Interviewer: The target is a MIP18 family-like domain-containing protein, possibly just one domain of it: MYLSLFKTKYSLSLAEKVREKLRNFRDPVTGLSIVESQAMLSVKELDEGIIQIEFTPSSPYNPMAFSYAMALKAISLKVEGVKKVAVICKNHVMADRINEEVNR

The starting design is a nanobody: QVQLQESGGGLVMTGGSLRLSCAVSGRPLDDLVIAWFRQAPGKEREFVSGMVMKYGMAYSADSVKDRFTISRDKTKNTVYLQMNSLKPEDTAVYYCAAMDDNFAADLIDEADYSYWGQGTQVTVSS

Predicted complex (target, then binder):
Amino acid sequence: MYLSLFKTKYSLSLAEKVREKLRNFRDPVTGLSIVESQAMLSVKELDEGIIQIEFTPSSPYNPMAFSYAMALKAISLKVEGVKKVAVICKNHVMADRINEEVNR
Amino acid sequence: QVQLQESGGGLVMTGGSLRLSCAVSGRPLDDLVIAWFRQAPGKEREFVSGMVMKYGMAYSADSVKDRFTISRDKTKNTVYLQMNSLKPEDTAVYYCAAMDDNFAADLIDEADYSYWGQGTQVTVSS
């Protein structure tokens, strides 16, 4: 048995495909990708085609946090195989409202 | 290019209510983040309540969150601060301020706000 992990280009998980799509999306004003704009961002596949994204904005008071949550969802839904996306904003003063709205 | 004009201040008794208005000209509200700040005599200016205008997402400082409500009327290009259950410690000059919503910024940091009104006095008497 050989380790296929050394040849990751042969199979990327759905979560890895989503993360790569997000990494390539750049804010034309700042030049940063949406991933680089967050203090933390994780992508997990919870079930076949069900993606969960957790992110922590750069500041607990960043006013763009809802815009980021909406973009994370919209971009991830464009990845083939993604059926549903849940977005969880963490460590932000508006997190409860953001999470309620983006996951509606 | 953005101009802000506060109104609605005045003298009010403890327990009373006031509504402040911030008329915005030069740009539609949806392009802006708008917040109210206040400065009491001898104190640093402090954040009161702010809103991302495009989405109506708001946050208020803990000291006022149960008593003050920020709102907007997009058709009048105007932002409001409804102040209820007023206390003497709410006495201050109240300022509205704006920043562009396309900058990564901090809602409570006055240094991130590029446009400021002249302020309106609120005085709460016992």

How does it sit?

Designer: Its CDR3 loop lies along a target loop, with Leu107 making a backbone hydrogen bond to the target's Tyr61. Val33 in CDR1 and Val52 in CDR2 meet the target's Pro63, while Tyr55 and Met57, also in CDR2, rest against helical Phe66. Numbering runs sequentially along each chain, without an antibody scheme. All the structures and binding changes here are predictions, not measurements.

Interviewer: What's the binding outcome of a candidate with arginine in place of the nanobody's Val33 and threonine in place of its Tyr59?

Designer: A predicted reduction, so the starting design remains the baseline. Val33 lies against the target's Pro63, and Tyr59, in CDR2, covers the target's Tyr61, Val93 and Met94. The candidate cannot be placed reliably, so its contacts are unknown. A long, charged arginine may fit poorly and threonine may cover too little, but their effects can't be separated.

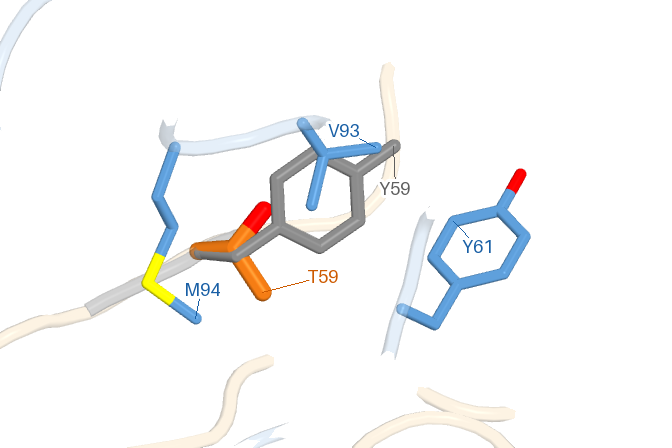
Threonine in place of Tyr59, laid onto the earlier pose near Tyr61, Val93 and Met94, with the old side chain gray, the new one orange and target residues blue. Throughout, dashed lines are the polar contacts of just the one model drawn; the description keeps to bonds found in a majority of the models.

Interviewer: What does histidine in place of Phe103 do to binding?

Designer: It greatly strengthens predicted binding, and this becomes the baseline. In CDR3, phenylalanine only grazes the target's Met64, and histidine has no consistent contact, so the contacts don't explain the gain. A smaller, more polar ring might suit a partly exposed position.

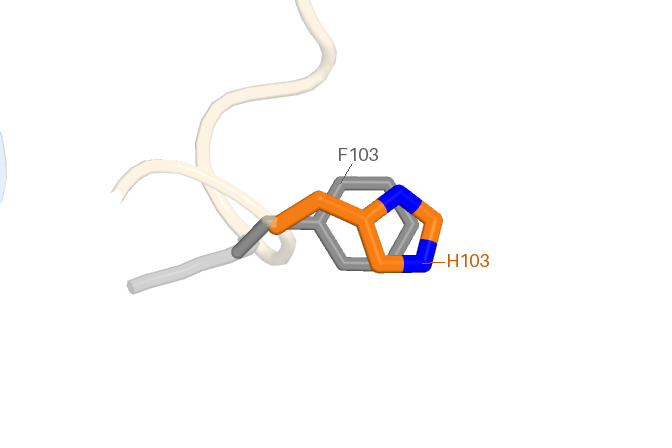
Histidine in place of Phe103, with no target residue close enough to be drawn.

Interviewer: If you tried glutamine in place of Asn102, what would you anticipate?

Designer: An improvement in predicted binding, and it is carried forward. Asparagine at this CDR3 position just brushes the target's Val29, whereas glutamine settles against its Pro63 and Met64. The neighboring His103 also gains contact with the target's Thr30 and Met64. Glutamine keeps the amide but adds a methylene, which probably supplies the reach to that nonpolar surface.

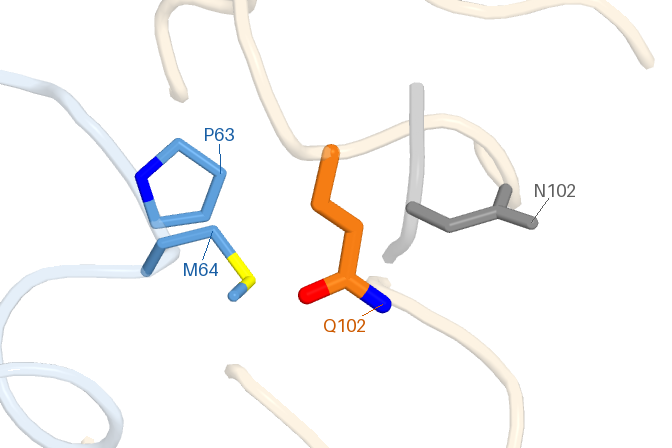
Glutamine in place of Asn102 beside the target's Pro63 and Met64, with the old binder laid onto the new pose.

Interviewer: Does histidine in place of Tyr59, together with phenylalanine in place of Leu107, compromise recognition of the target?

Designer: No, predicted recognition improves, and both join the baseline. Position 59 gives up the target's Tyr61 but stays on its Val93. Phe107 keeps the backbone hydrogen bond and packing with Tyr61, and extends to the target's Pro63, Val93 and Met94. The broad ring plausibly bridges these hydrophobic loops while the smaller histidine leaves it room, though neither change can be credited alone.

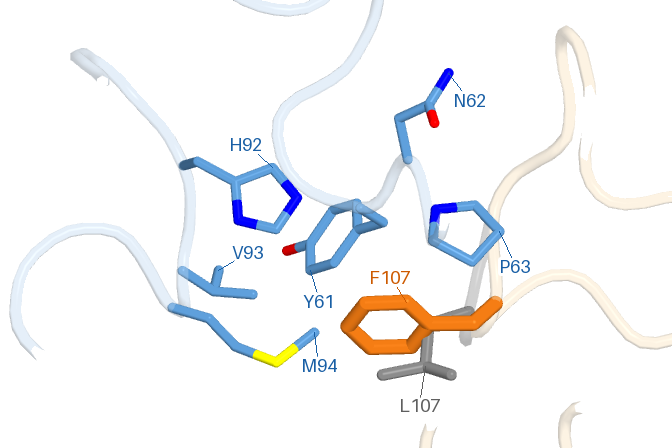
Phenylalanine in place of Leu107 among the target's Tyr61, Asn62, Pro63, His92, Val93 and Met94.

Interviewer: What's the binding verdict on isoleucine in place of Ala58?

Designer: Unfavorable: much weaker predicted binding, so alanine stays. Either residue at this CDR2 position only skims the target's Met94, which leaves the loss unexplained by contacts. A bulky, branched side chain may disturb the nanobody's own loop.

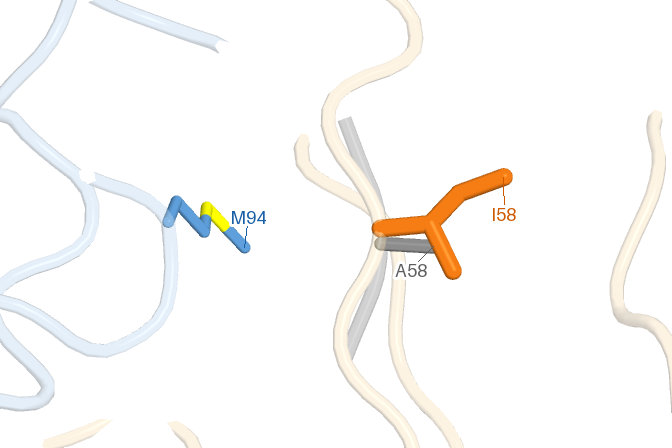
Isoleucine in place of Ala58 near the target's Met94.

Interviewer: What's the outcome of asparagine in place of Val33?

Designer: A large predicted reduction, and valine is kept. Valine fits against the target's Pro63, while asparagine hardly reaches it, and the nanobody's Gln102 loses both Pro63 and Met64. Proline's ring offers an amide no hydrogen bond, so this CDR1 position seems to need a nonpolar side chain. That would also fit the earlier candidate carrying arginine.

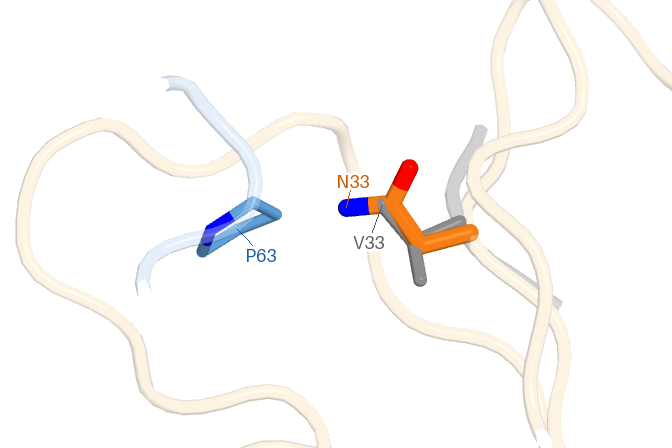
Asparagine in place of Val33 beside the target's Pro63.

Interviewer: What does glutamine in place of Phe107 do?

Designer: It sharply weakens predicted binding, so the baseline stands. Phenylalanine spans the target's Tyr61, Pro63, Val93 and Met94, and with glutamine no dependable pose emerges. Glutamine could in principle make the same backbone hydrogen bond, so I infer that the hydrophobic side chain, earlier leucine and now phenylalanine, helps anchor CDR3.

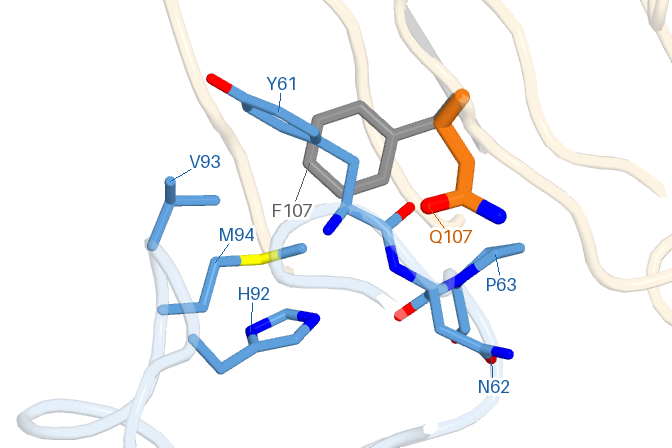
Glutamine in place of Phe107, laid onto the earlier pose among the target's Tyr61, Asn62, Pro63, His92, Val93 and Met94.

Interviewer: What would you anticipate from asparagine in place of Asp106 plus valine in place of Ile108?

Designer: Essentially no change in predicted binding, and neither is adopted. Both CDR3 positions still lean on the target's Tyr61, although asparagine lacks aspartate's hydrogen bond to the target's Ser59. That bond may be worth little, as is common where water can substitute.

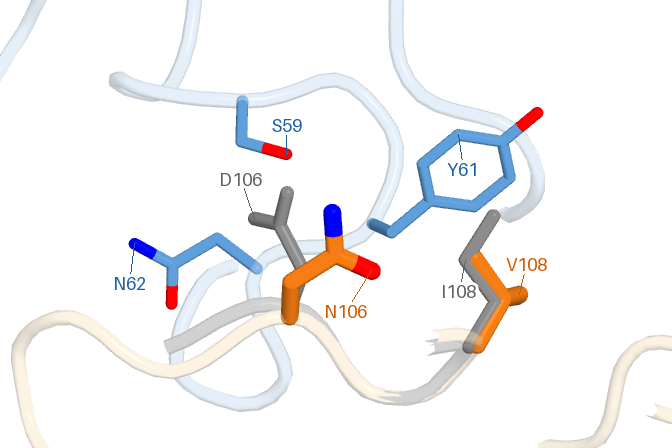
Asparagine in place of Asp106 and valine in place of Ile108, with the target's Ser59, Tyr61 and Asn62.

Interviewer: Does isoleucine in place of Val52, again with asparagine in place of Asp106, compromise recognition?

Designer: No, predicted recognition is about the same, and the baseline is unchanged. The longer isoleucine in CDR2 keeps the target's Pro63 and adds its Met94, and the nanobody's Tyr55 gains a hydrogen bond to the target's Ser67. Asn106 again keeps Tyr61 without the Ser59 bond. Gains and losses may cancel, or all may be minor.

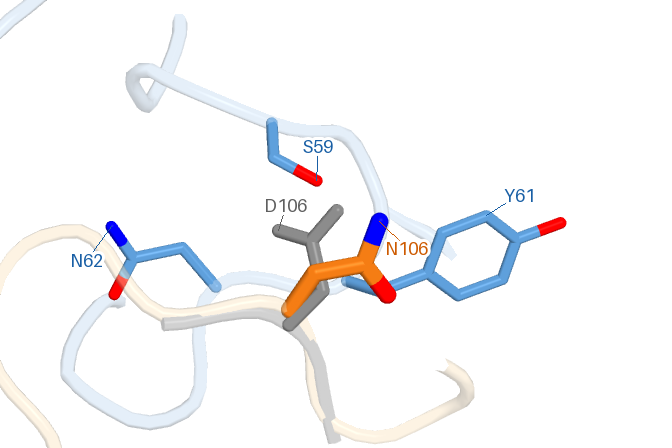
Asparagine in place of Asp106 near the target's Ser59, Tyr61 and Asn62.

Interviewer: What's the verdict on valine in place of Ile108 by itself?

Designer: Indifferent: no real predicted change, so isoleucine stays. Both branched, nonpolar side chains meet the target's Tyr61, and the extra carbon seems dispensable. This also suggests that asparagine at 106 has little effect in their shared candidate.

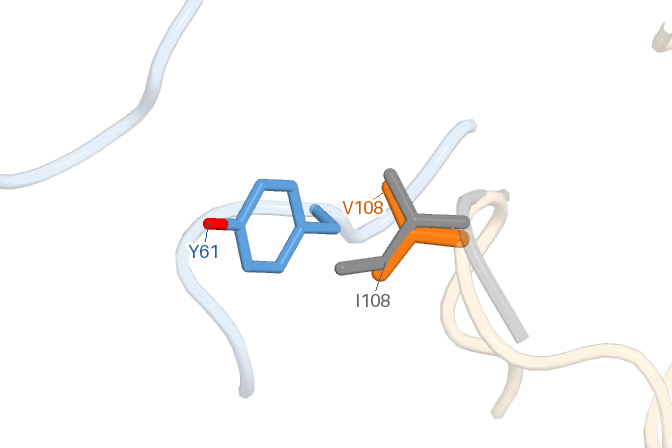
Valine in place of Ile108 against the target's Tyr61.

Interviewer: What's the binding outcome of isoleucine in place of His59?

Designer: A steep predicted reduction, so histidine remains. Isoleucine actually touches more of the target, adding Tyr61 and Met94 to Val93. But the nanobody's Gln102 comes away from Pro63 and Met64, and its Asp106 from Tyr61. A branched side chain here may crowd the patch Phe107 occupies and unsettle CDR3, so local contact is a poor guide.

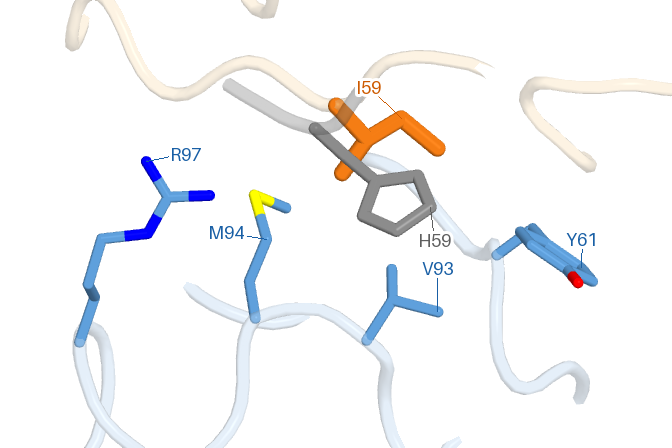
Isoleucine in place of His59, with the target's Tyr61, Val93, Met94 and Arg97.

Interviewer: What does aspartate in place of Met99 do to binding?

Designer: It weakens predicted binding considerably and is dropped. Methionine, early in CDR3, only brushes the target's Pro63, and aspartate makes no lasting contact. The pose shifts, Gln102 loses Pro63, and His103 loses Thr30 along with a hydrogen bond it makes in this baseline to the target's Asp27. Methionine may support the loop's shape in a way that a short, charged residue cannot.

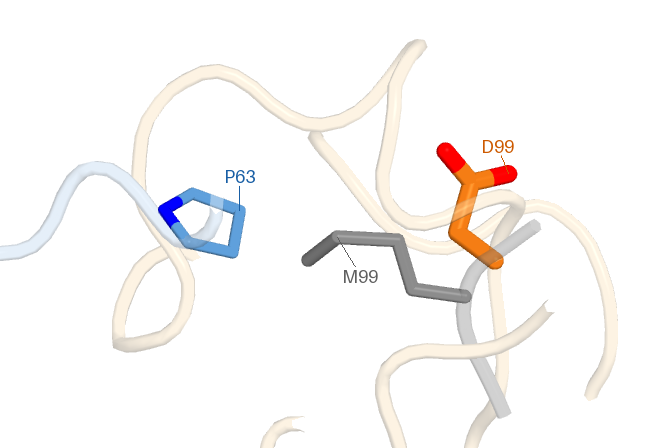
Aspartate in place of Met99 near the target's Pro63.

Interviewer: If you tried proline in place of Asp101, what would you expect?

Designer: Essentially no predicted change, and the baseline holds. This CDR3 aspartate has no stable contact in the baseline, while proline meets the target's Pro63. The nanobody's Tyr55 gains a hydrogen bond to Ser67, and its Gln102 trades Pro63 for Val29, but His103 loses Asp27 and Thr30. Proline restricts the backbone, apparently exchanging one set of contacts for a comparable one.

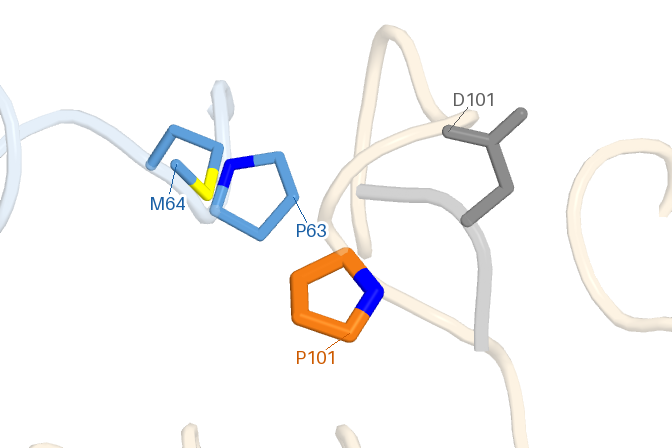
Proline in place of Asp101 near the target's Pro63 and Met64, with the old binder laid onto the new pose.

Interviewer: Does methionine in place of Ala58, with isoleucine in place of His103, compromise recognition?

Designer: Yes, predicted recognition suffers badly, and neither is kept. Methionine, like alanine, scarcely meets the target's Met94. Isoleucine cannot make histidine's hydrogen bond to Asp27, leaves Thr30 and only grazes Pro63 and Met64, while the nanobody's Gln102 loses those last two. Either change could be responsible, since added bulk at 58 is also costly in the earlier candidate.

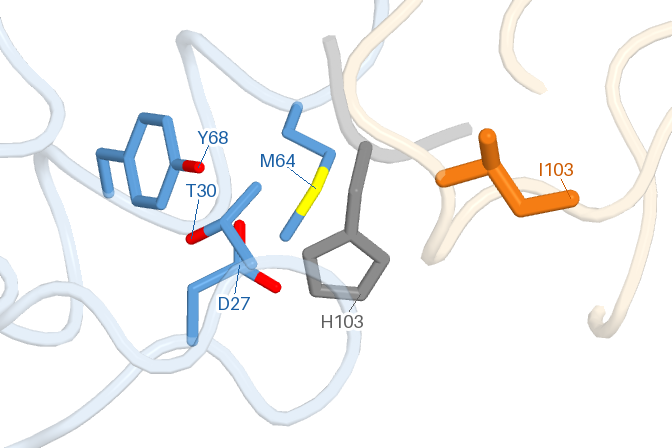
Isoleucine in place of His103, with the target's Asp27, Thr30, Met64 and Tyr68.

Interviewer: What's the binding verdict on aspartate in place of Met57?

Designer: Unfavorable: weaker predicted binding, so methionine stays. From CDR2 it stretches across the target's helical Phe66, Arg97, Ile98 and Glu101. Aspartate keeps Phe66 and Arg97 and picks up Met94, but loses Ile98 and Glu101. Even a new backbone hydrogen bond between the nanobody's Tyr55 and Arg97 doesn't compensate. Despite the nearby positive charge, this surface seems to prefer a long, nonpolar side chain.

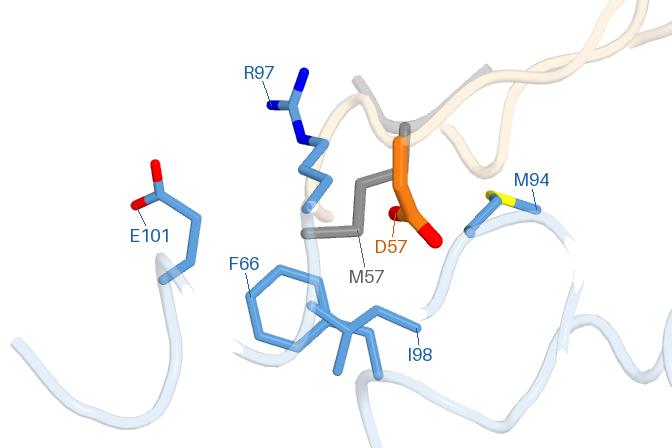
Aspartate in place of Met57, with the target's Phe66, Met94, Arg97, Ile98 and Glu101.

Interviewer: What's the outcome of serine in place of Ala105 and lysine in place of Ala111?

Designer: No meaningful predicted shift, and the baseline is retained. Both lie in CDR3. Alanine 105 sits against the target's Pro63, whereas serine lightly brushes Tyr61, Asn62 and Pro63. Position 111 has no persistent contact with either residue. Serine's small size and lysine's likely exposure to water may explain the tolerance.

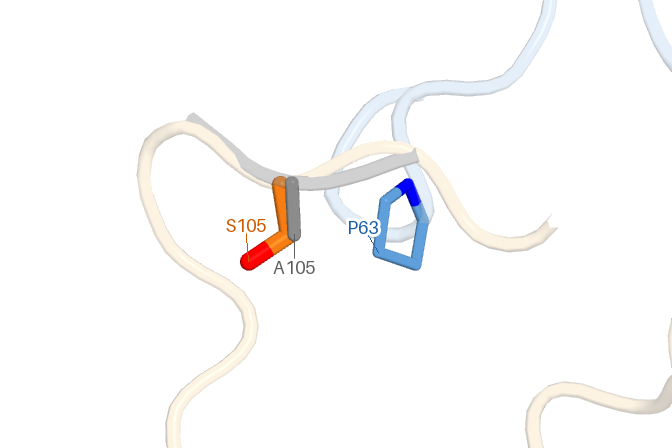
Serine in place of Ala105 beside the target's Pro63.

Interviewer: Which design comes out best?

Designer: The one carrying His59, Gln102, His103 and Phe107. It is predicted to bind far better than the start, with a confidently modelled interface: QVQLQESGGGLVMTGGSLRLSCAVSGRPLDDLVIAWFRQAPGKEREFVSGMVMKYGMAHSADSVKDRFTISRDKTKNTVYLQMNSLKPEDTAVYYCAAMDDQHAADFIDEADYSYWGQGTQVTVSS

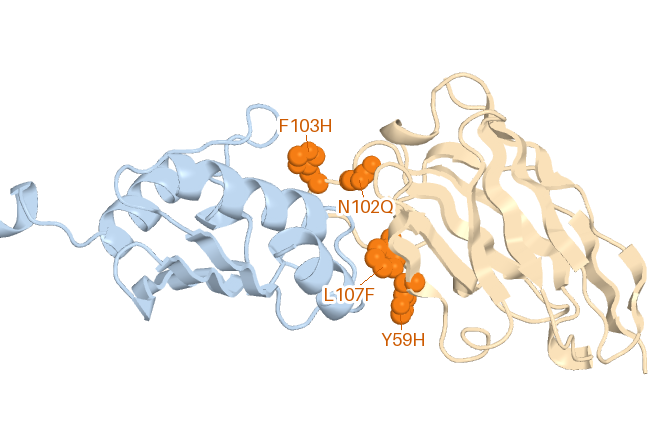
The whole final complex, with the target pale blue, the binder pale orange and side chains that differ from the start as orange spheres.

Interviewer: What does this target want from a binder?

Designer: The predictions favor nonpolar cover over its Tyr61, Pro63, Val93 and Met94. On the nanobody, that means a large hydrophobic residue at 107, with its backbone bonded to Tyr61, and compact valine at 33. Long, nonpolar Met57 suits the helices, and histidine does better than isoleucine at 59. Toward the target's Met64, Thr30 and Asp27, they favor glutamine's reach at 102 and a polar histidine ring at 103.

Conservative changes at 52, 105, 106 and 108 appear tolerated, as do proline at 101 and lysine at 111. The predictions argue against polar replacements at 33 and 107, aspartate at 57 or 99, and bulk at 58, and against adding local contact that pulls CDR3 away from the target with too little in return.